Scientist: The starting design is a 68-residue helical minibinder against a GerMN domain-containing protein from Leptolyngbyales.

Target: MFNLRNSLFSCLAIATLAGISLSDSRPTNANPVGNVAQASTVAATTSTKPVKVFFPTSRSQQDFSYVAPVVRRTQTQGVAQFAIEQLVAGPTSQERQQGFRAPINFQGSSNCGRDFKLAVSTGVAKLQFCKQVVSGGIGDDARIKSSISATLKQFPSISSVVLLDRNGNCLNDQSGENRCLR

Starting binder: PIPPSIRRMMERVYRRYRREYRRTRNRRLRRIYFRLLLQKLRRQFRQRGVPPRQYRRYYRYLRDRYGR

Predicted complex (target, then binder):
Amino acid sequence: MFNLRNSLFSCLAIATLAGISLSDSRPTNANPVGNVAQASTVAATTSTKPVKVFFPTSRSQQDFSYVAPVVRRTQTQGVAQFAIEQLVAGPTSQERQQGFRAPINFQGSSNCGRDFKLAVSTGVAKLQFCKQVVSGGIGDDARIKSSISATLKQFPSISSVVLLDRNGNCLNDQSGENRCLR
Amino acid sequence: PIPPSIRRMMERVYRRYRREYRRTRNRRLRRIYFRLLLQKLRRQFRQRGVPPRQYRRYYRYLRDRYGR
């Protein structure tokens, strides 16, 4: 895994160590049938999309809104879903050595069979967690929100974010009135 | 005479500040968390139409009942 992202902004985004070794062996479809599987094998990296995932760092201990991106690559079209999956997965061990920290830590079981549900409609990303999100308090609340907001708002189709806990209430709601739901 | 909904909101925000306060002995971080607490309370007070002249009385209530 290559972790010199500053030097990788141009070409090194294709860093060979960041990729999975090659589990996507060829599609099995025959070429003459016109299946695009052959095109996939010829351009193995052309369908990957870089996605930023914004993690808190050591600086975020004092600057609660500060988050910094790492780049993860995906072949899926669901880039927002992928980005949140990567945020939940957290930094790699090498990214942790660089000071990146996981903002989202779960406790207990899921009430929906997965970690979260994400829906994007009319510029609004609604993210509902299906597990309890651990927070150490007012500072962690801010870091969790900043990480998720920056990660989702990188996409032009998302202008605002609604964050919900497993019960459908605003995540870490300090108002007691669910003002994030309007 | 603090309205119950405002009292419950203040207690909720204060508890989240107290959790961070208790997780560190670093005095600079404790001050930063305290500033964040005040920022959050002022925003909540403004959203609820609390007159600014009441803020100090409400802060004192929290300190006397729950804090240092």

How does it sit?

Colleague: Its first helix lies along target residues 135 to 141 and touches target Gln174. Its second meets target Gln62, Phe64, Ile138 and Glu177. All structures and outcomes here are computed, so any claim about binding is a prediction.

Scientist: The first step changes binder glutamate 20 to glutamine. What does the glutamate touch?

Colleague: It packs along target Gly136 to Gly139, hydrogen-bonds to the backbone of Gly139 and Asp140, and forms a salt bridge with Arg143. The modelled interface deteriorates sharply, leaving no reliable pose. Losing the bridge may be costly in this parent.

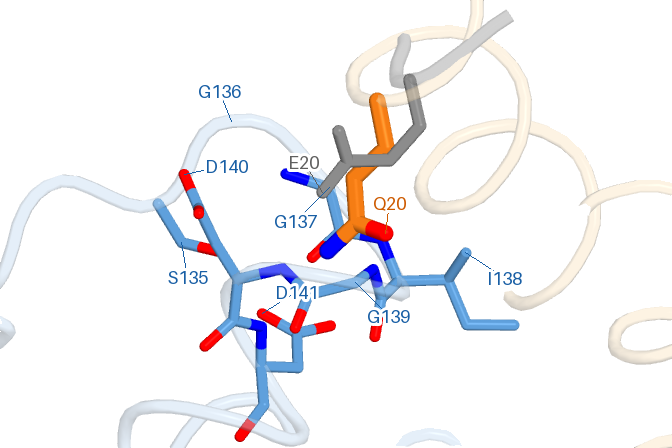
Binder glutamate 20 to glutamine near target residues 135 to 141, with the old side chain gray, the new orange and the target blue. The close-ups each come from a single predicted structure, whose polar contacts are dashed; only those that persist from model to model count as bonds in the text.

Scientist: What about arginine 43 to aspartate, glutamine 44 to glutamate and glutamine 47 to alanine?

Colleague: Arg43 has no lasting contact, Gln44 grazes target Gln174 and Ser175, and Gln47 grazes target Arg179. The predicted effect is positive, and this becomes the parent. Glu44 packs on Ser175 and pairs with Arg179, a plausible gain, though the three replacements share the credit.

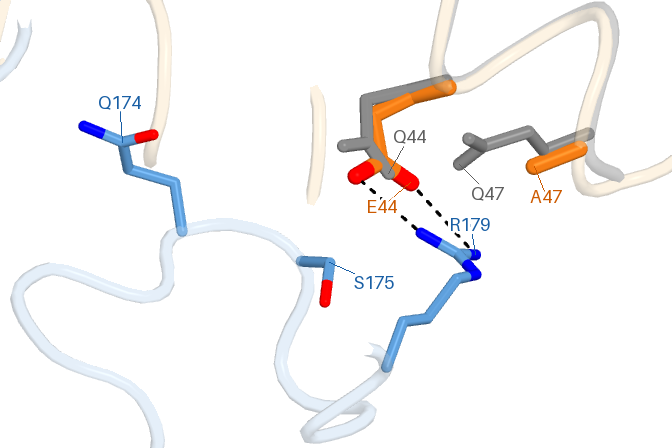
Binder glutamine 44 to glutamate and glutamine 47 to alanine, near target Gln174, Ser175 and Arg179.

Scientist: And leucine 29 to isoleucine?

Colleague: Leu29 rests against target Gln61 and Gln62. The variant is inferior by the score. Isoleucine hardly reaches either, perhaps because it branches closer to the backbone.

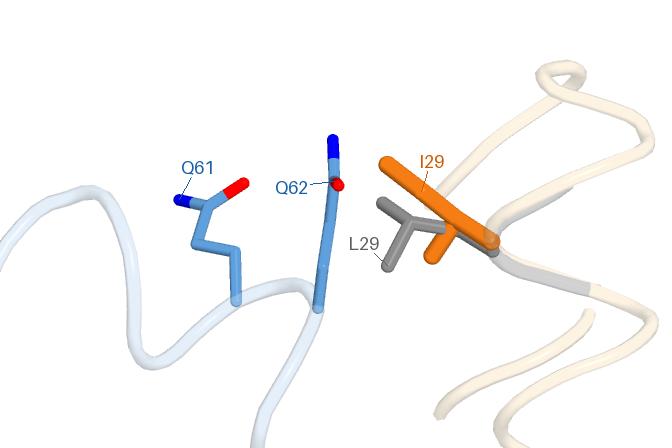
Binder leucine 29 to isoleucine beside target Gln61 and Gln62.

Scientist: Arginine 16 to tyrosine, with alanine 47 to glutamate?

Colleague: Arg16 hydrogen-bonds to target Ser135, packs on Gly137 and Ile138, and pairs with Asp141. Ala47 skims target Arg179. The predicted effect is strongly negative, with no dependable placement. Tyrosine cannot keep the salt bridge, though Glu47 may also contribute.

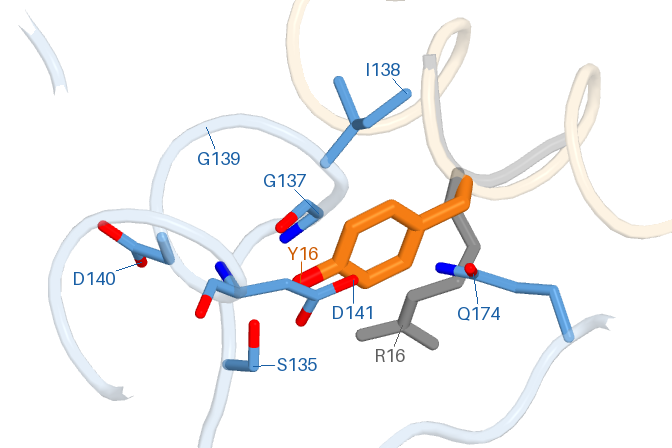
Binder arginine 16 to tyrosine near target Ser135, Ile138 and Asp141.

Scientist: Arginine 16 to alanine, with lysine 40 to glutamate?

Colleague: Arg16 has those same contacts, and Lys40 lies against target Ile138. The modelled interface deteriorates greatly, and the pose becomes uncertain. Removing two positive charges near target Asp141 could explain it.

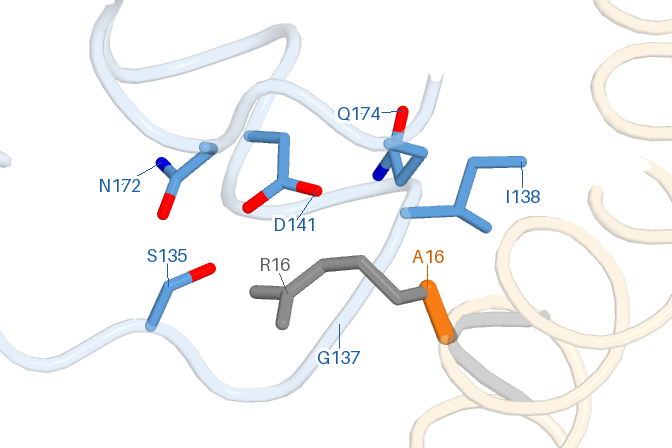
Binder arginine 16 to alanine near target Ile138 and Asp141.

Scientist: How about arginine 12 to glutamine, glutamate 20 to arginine and isoleucine 32 to asparagine?

Colleague: Arg12 hydrogen-bonds to the backbone of target Gln174 and Ser175, Glu20 pairs with target Arg143, and Ile32 packs on target Gln62 and Phe64. This is far inferior by the score, without a trustworthy pose. Arg20 might repel Arg143, but three contact sites change together.

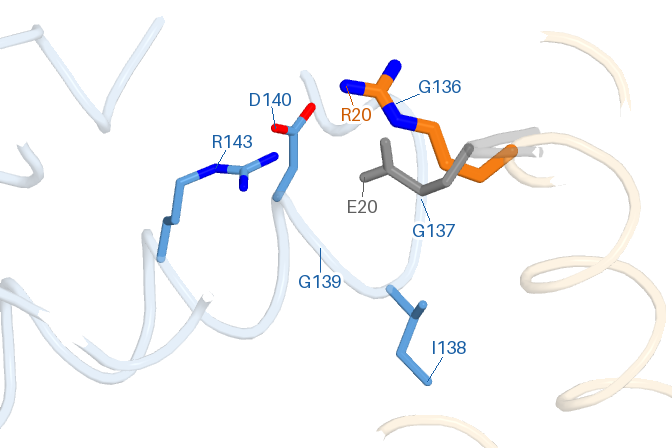
Binder glutamate 20 to arginine near target Gly139, Asp140 and Arg143.

Scientist: Leucine 29 to histidine, plus leucine 37 to tryptophan?

Colleague: Leu29 sits on target Gln61 and Gln62, while Leu37 brushes target Ile138. The predicted effect is heavily negative, and no clear pose emerges. Either ring might fit poorly where leucine sat.

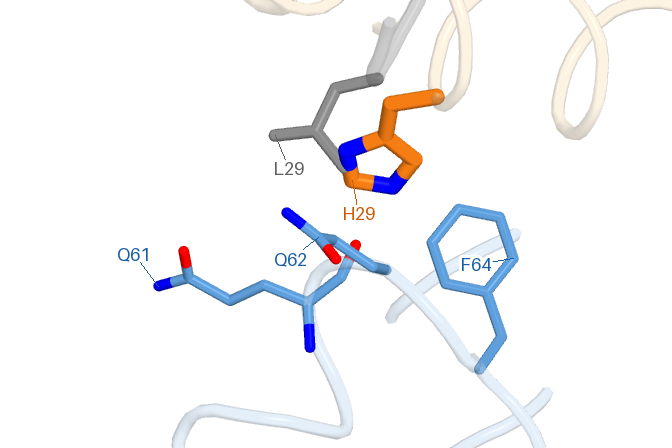
Binder leucine 29 to histidine near target Gln61, Gln62 and Phe64.

Scientist: Leucine 29 to glycine, alone?

Colleague: Leucine again starts against those two target glutamines. The modelled interface deteriorates badly, with no settled pose. Glycine removes the packing and probably loosens the helix too.

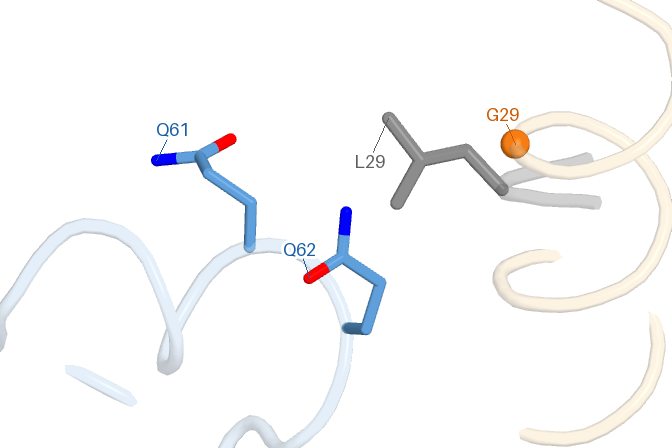
Binder leucine 29 to glycine beside target Gln61 and Gln62.

Scientist: Tyrosine 17 to histidine, leucine 36 to arginine and glutamate 44 to lysine?

Colleague: Tyr17 and Leu36 pack on target Ile138, Leu36 also meets target Phe64, and Glu44 pairs with target Arg179. The result is much inferior by the score and cannot be placed reliably. Charge on a hydrophobic patch and a reversed salt bridge are both suspects.

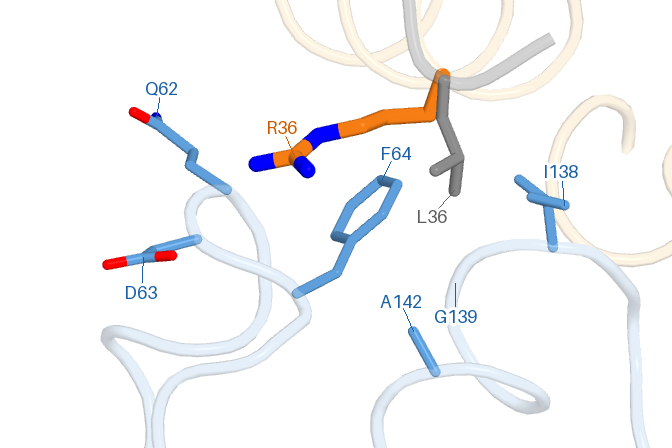
Binder leucine 36 to arginine near target Phe64 and Ile138.

Scientist: Glutamate 20 to phenylalanine?

Colleague: Glu20 still bonds to the target backbone and Arg143. The predicted effect is strongly negative, leaving the pose unresolved. A phenyl ring cannot make those hydrogen bonds, which probably matters.

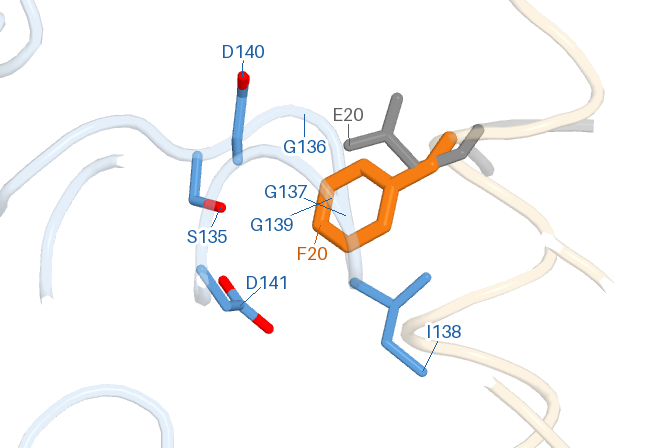
Binder glutamate 20 to phenylalanine beside target residues 135 to 141.

Scientist: And glutamate 44 to aspartate?

Colleague: Glu44 touches target Ser175 and pairs with Arg179. The modelled interface deteriorates sharply. Asp44 keeps Ser175 but loses the bridge and sits near the like charge of target Asp173. Binder Arg23 also loses its bridge to target Asp140. Aspartate seems too short here.

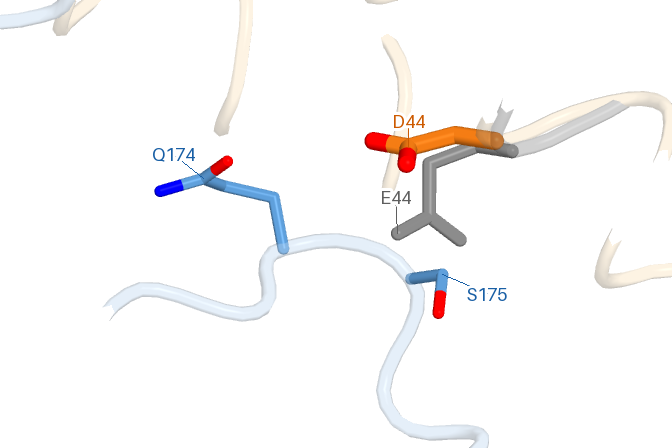
Binder glutamate 44 to aspartate near target Gln174 and Ser175.

Scientist: Arginine 48 to methionine?

Colleague: Arg48 hydrogen-bonds to target Ser175's backbone and pairs with Glu177, but lies near the positive Arg179. The modelled interface improves, giving a new parent. Met48 packs on Ser175, binder Met9 reaches target Gln174, and binder Lys40 bonds to target Asn172's backbone. Relief of repulsion may help. Meanwhile, binder Glu20 loses its bridge to target Arg143.

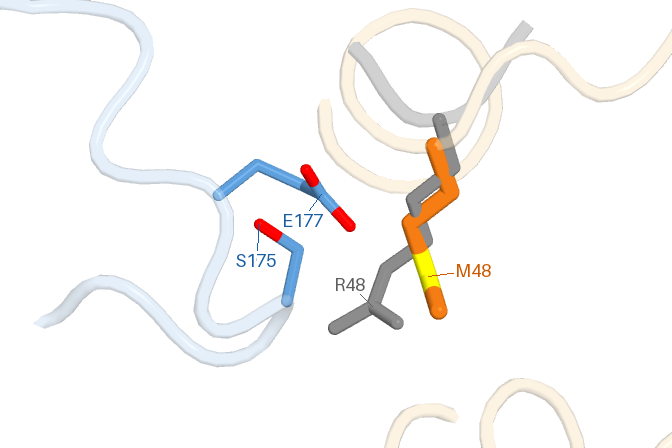
Binder arginine 48 to methionine near target Ser175 and Glu177.

Scientist: Now glutamate 20 to glutamine, together with arginine 46 to glutamate?

Colleague: Glu20 bonds to the target backbone close to the negative Asp140, and Arg46 has no regular partner. The pair is superior by the score and carries forward. Gln20 hydrogen-bonds to the backbone of target Gly137, Gly139 and Asp140, while Glu46 pairs with target Arg179. Unlike in the first step, glutamine has no Arg143 bridge to lose, so shedding the charge may now help. Neither replacement is isolated on this parent, though.

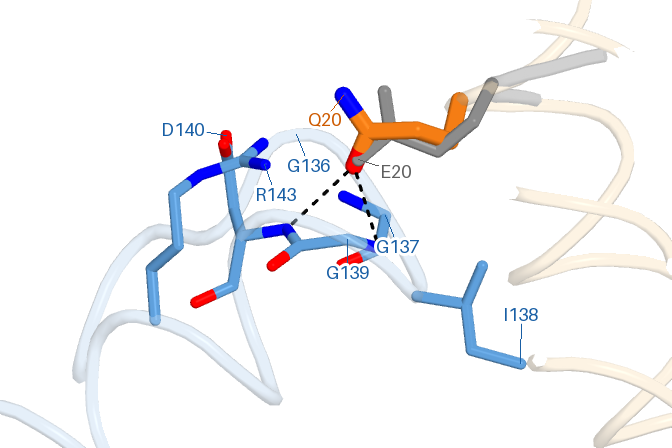
Binder glutamate 20 to glutamine near target residues 136 to 140 and Arg143.

Scientist: Glutamine 20 to glycine, leucine 29 to glycine and leucine 36 to glutamate?

Colleague: Gln20 holds the target's glycine-rich stretch, Leu29 meets target Gln61 and Gln62, and Leu36 covers target Phe64 and Ile138. The predicted effect is severely negative, with no credible pose. Gly29 alone was already damaging, so the others' share is unclear.

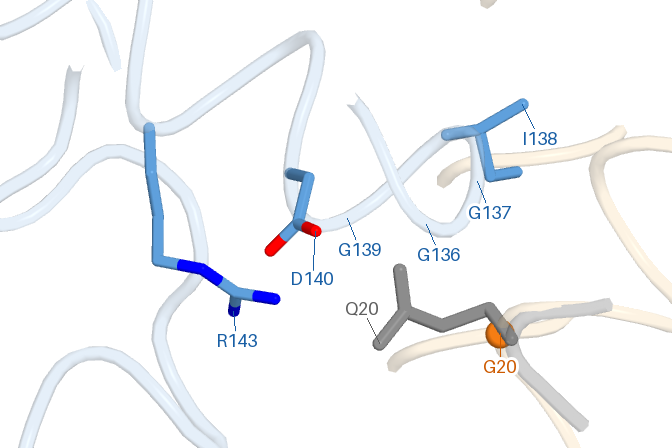
Binder glutamine 20 to glycine near target residues 136 to 140.

Scientist: Isoleucine 32 to alanine, glutamine 39 to glutamate and arginine 56 to glutamine?

Colleague: Ile32 packs on target Gln62, and the others have no persistent contact. The modelled interface is essentially unchanged, so the parent stays. Ala32 touches target Phe64 instead, while Glu39 and Gln56 remain unengaged. These positions appear tolerant.

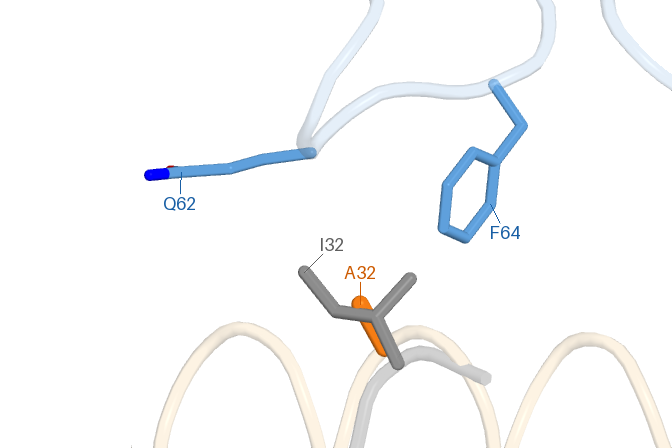
Binder isoleucine 32 to alanine near target Gln62 and Phe64.

Scientist: Arginine 16 to lysine?

Colleague: Arg16 pairs with target Asp141 and shares a backbone hydrogen bond with Ile138. Lysine is inferior by the score. Both contacts survive, so they do not explain it, but the pose shifts and binder Arg23 leaves target Gly136. Arginine's shape may matter alongside its charge.

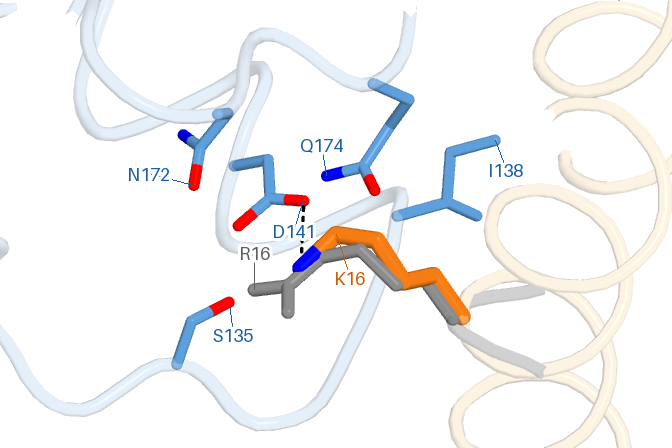
Binder arginine 16 to lysine near target Ile138 and Asp141.

Scientist: Glutamine 20 to arginine, leucine 37 to arginine and glutamate 46 to phenylalanine?

Colleague: Gln20 bonds to the target backbone, Leu37 grazes target Ile138, and Glu46 pairs with target Arg179. The modelled interface deteriorates steeply, with no convincing pose. Arginine may crowd the glycine-rich stretch, and phenylalanine forfeits a salt bridge, but their effects cannot be separated.

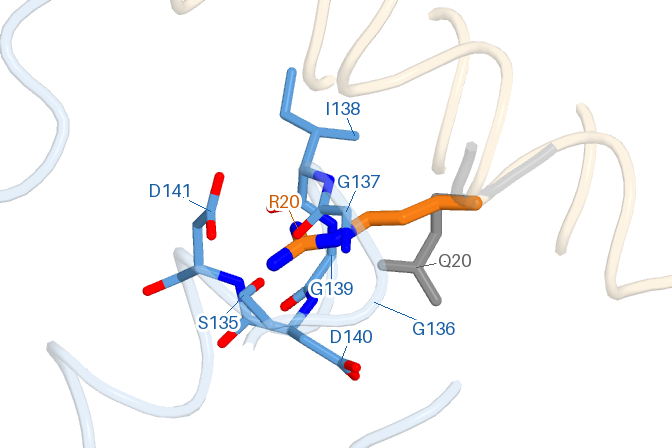
Binder glutamine 20 to arginine beside target residues 135 to 141.

Scientist: Which design is best overall?

Colleague: The current parent, carrying Gln20, Asp43, Glu44, Glu46, Ala47 and Met48. It is far superior to the start by the score, with a confidently predicted interface.

Final binder: PIPPSIRRMMERVYRRYRRQYRRTRNRRLRRIYFRLLLQKLRDEFEAMGVPPRQYRRYYRYLRDRYGR

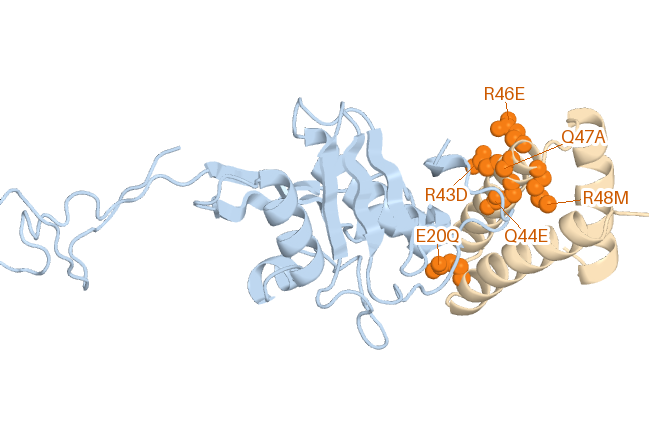
The whole final complex, target pale blue and binder pale orange, with side chains that differ from the start as orange spheres.

Scientist: So what does this target want?

Colleague: The predictions favor arginine at binder position 16 for target Asp141, and a hydrogen-bonding side chain at 20 for the glycine-rich backbone, with glutamine suiting the final context. They favor leucine at 29 against target Gln61 and Gln62. Binder Tyr17, Leu36 and Lys40 surround target Ile138, although none is tested alone. Toward target Ser175 and Arg179, the preferred combination is glutamates at binder 44 and 46 with methionine at 48.

They argue against shortening binder Glu44, substituting lysine at 16, or putting isoleucine or glycine at 29. Bulky residues at 20 also look unfavorable, as, less certainly, does charge at 36.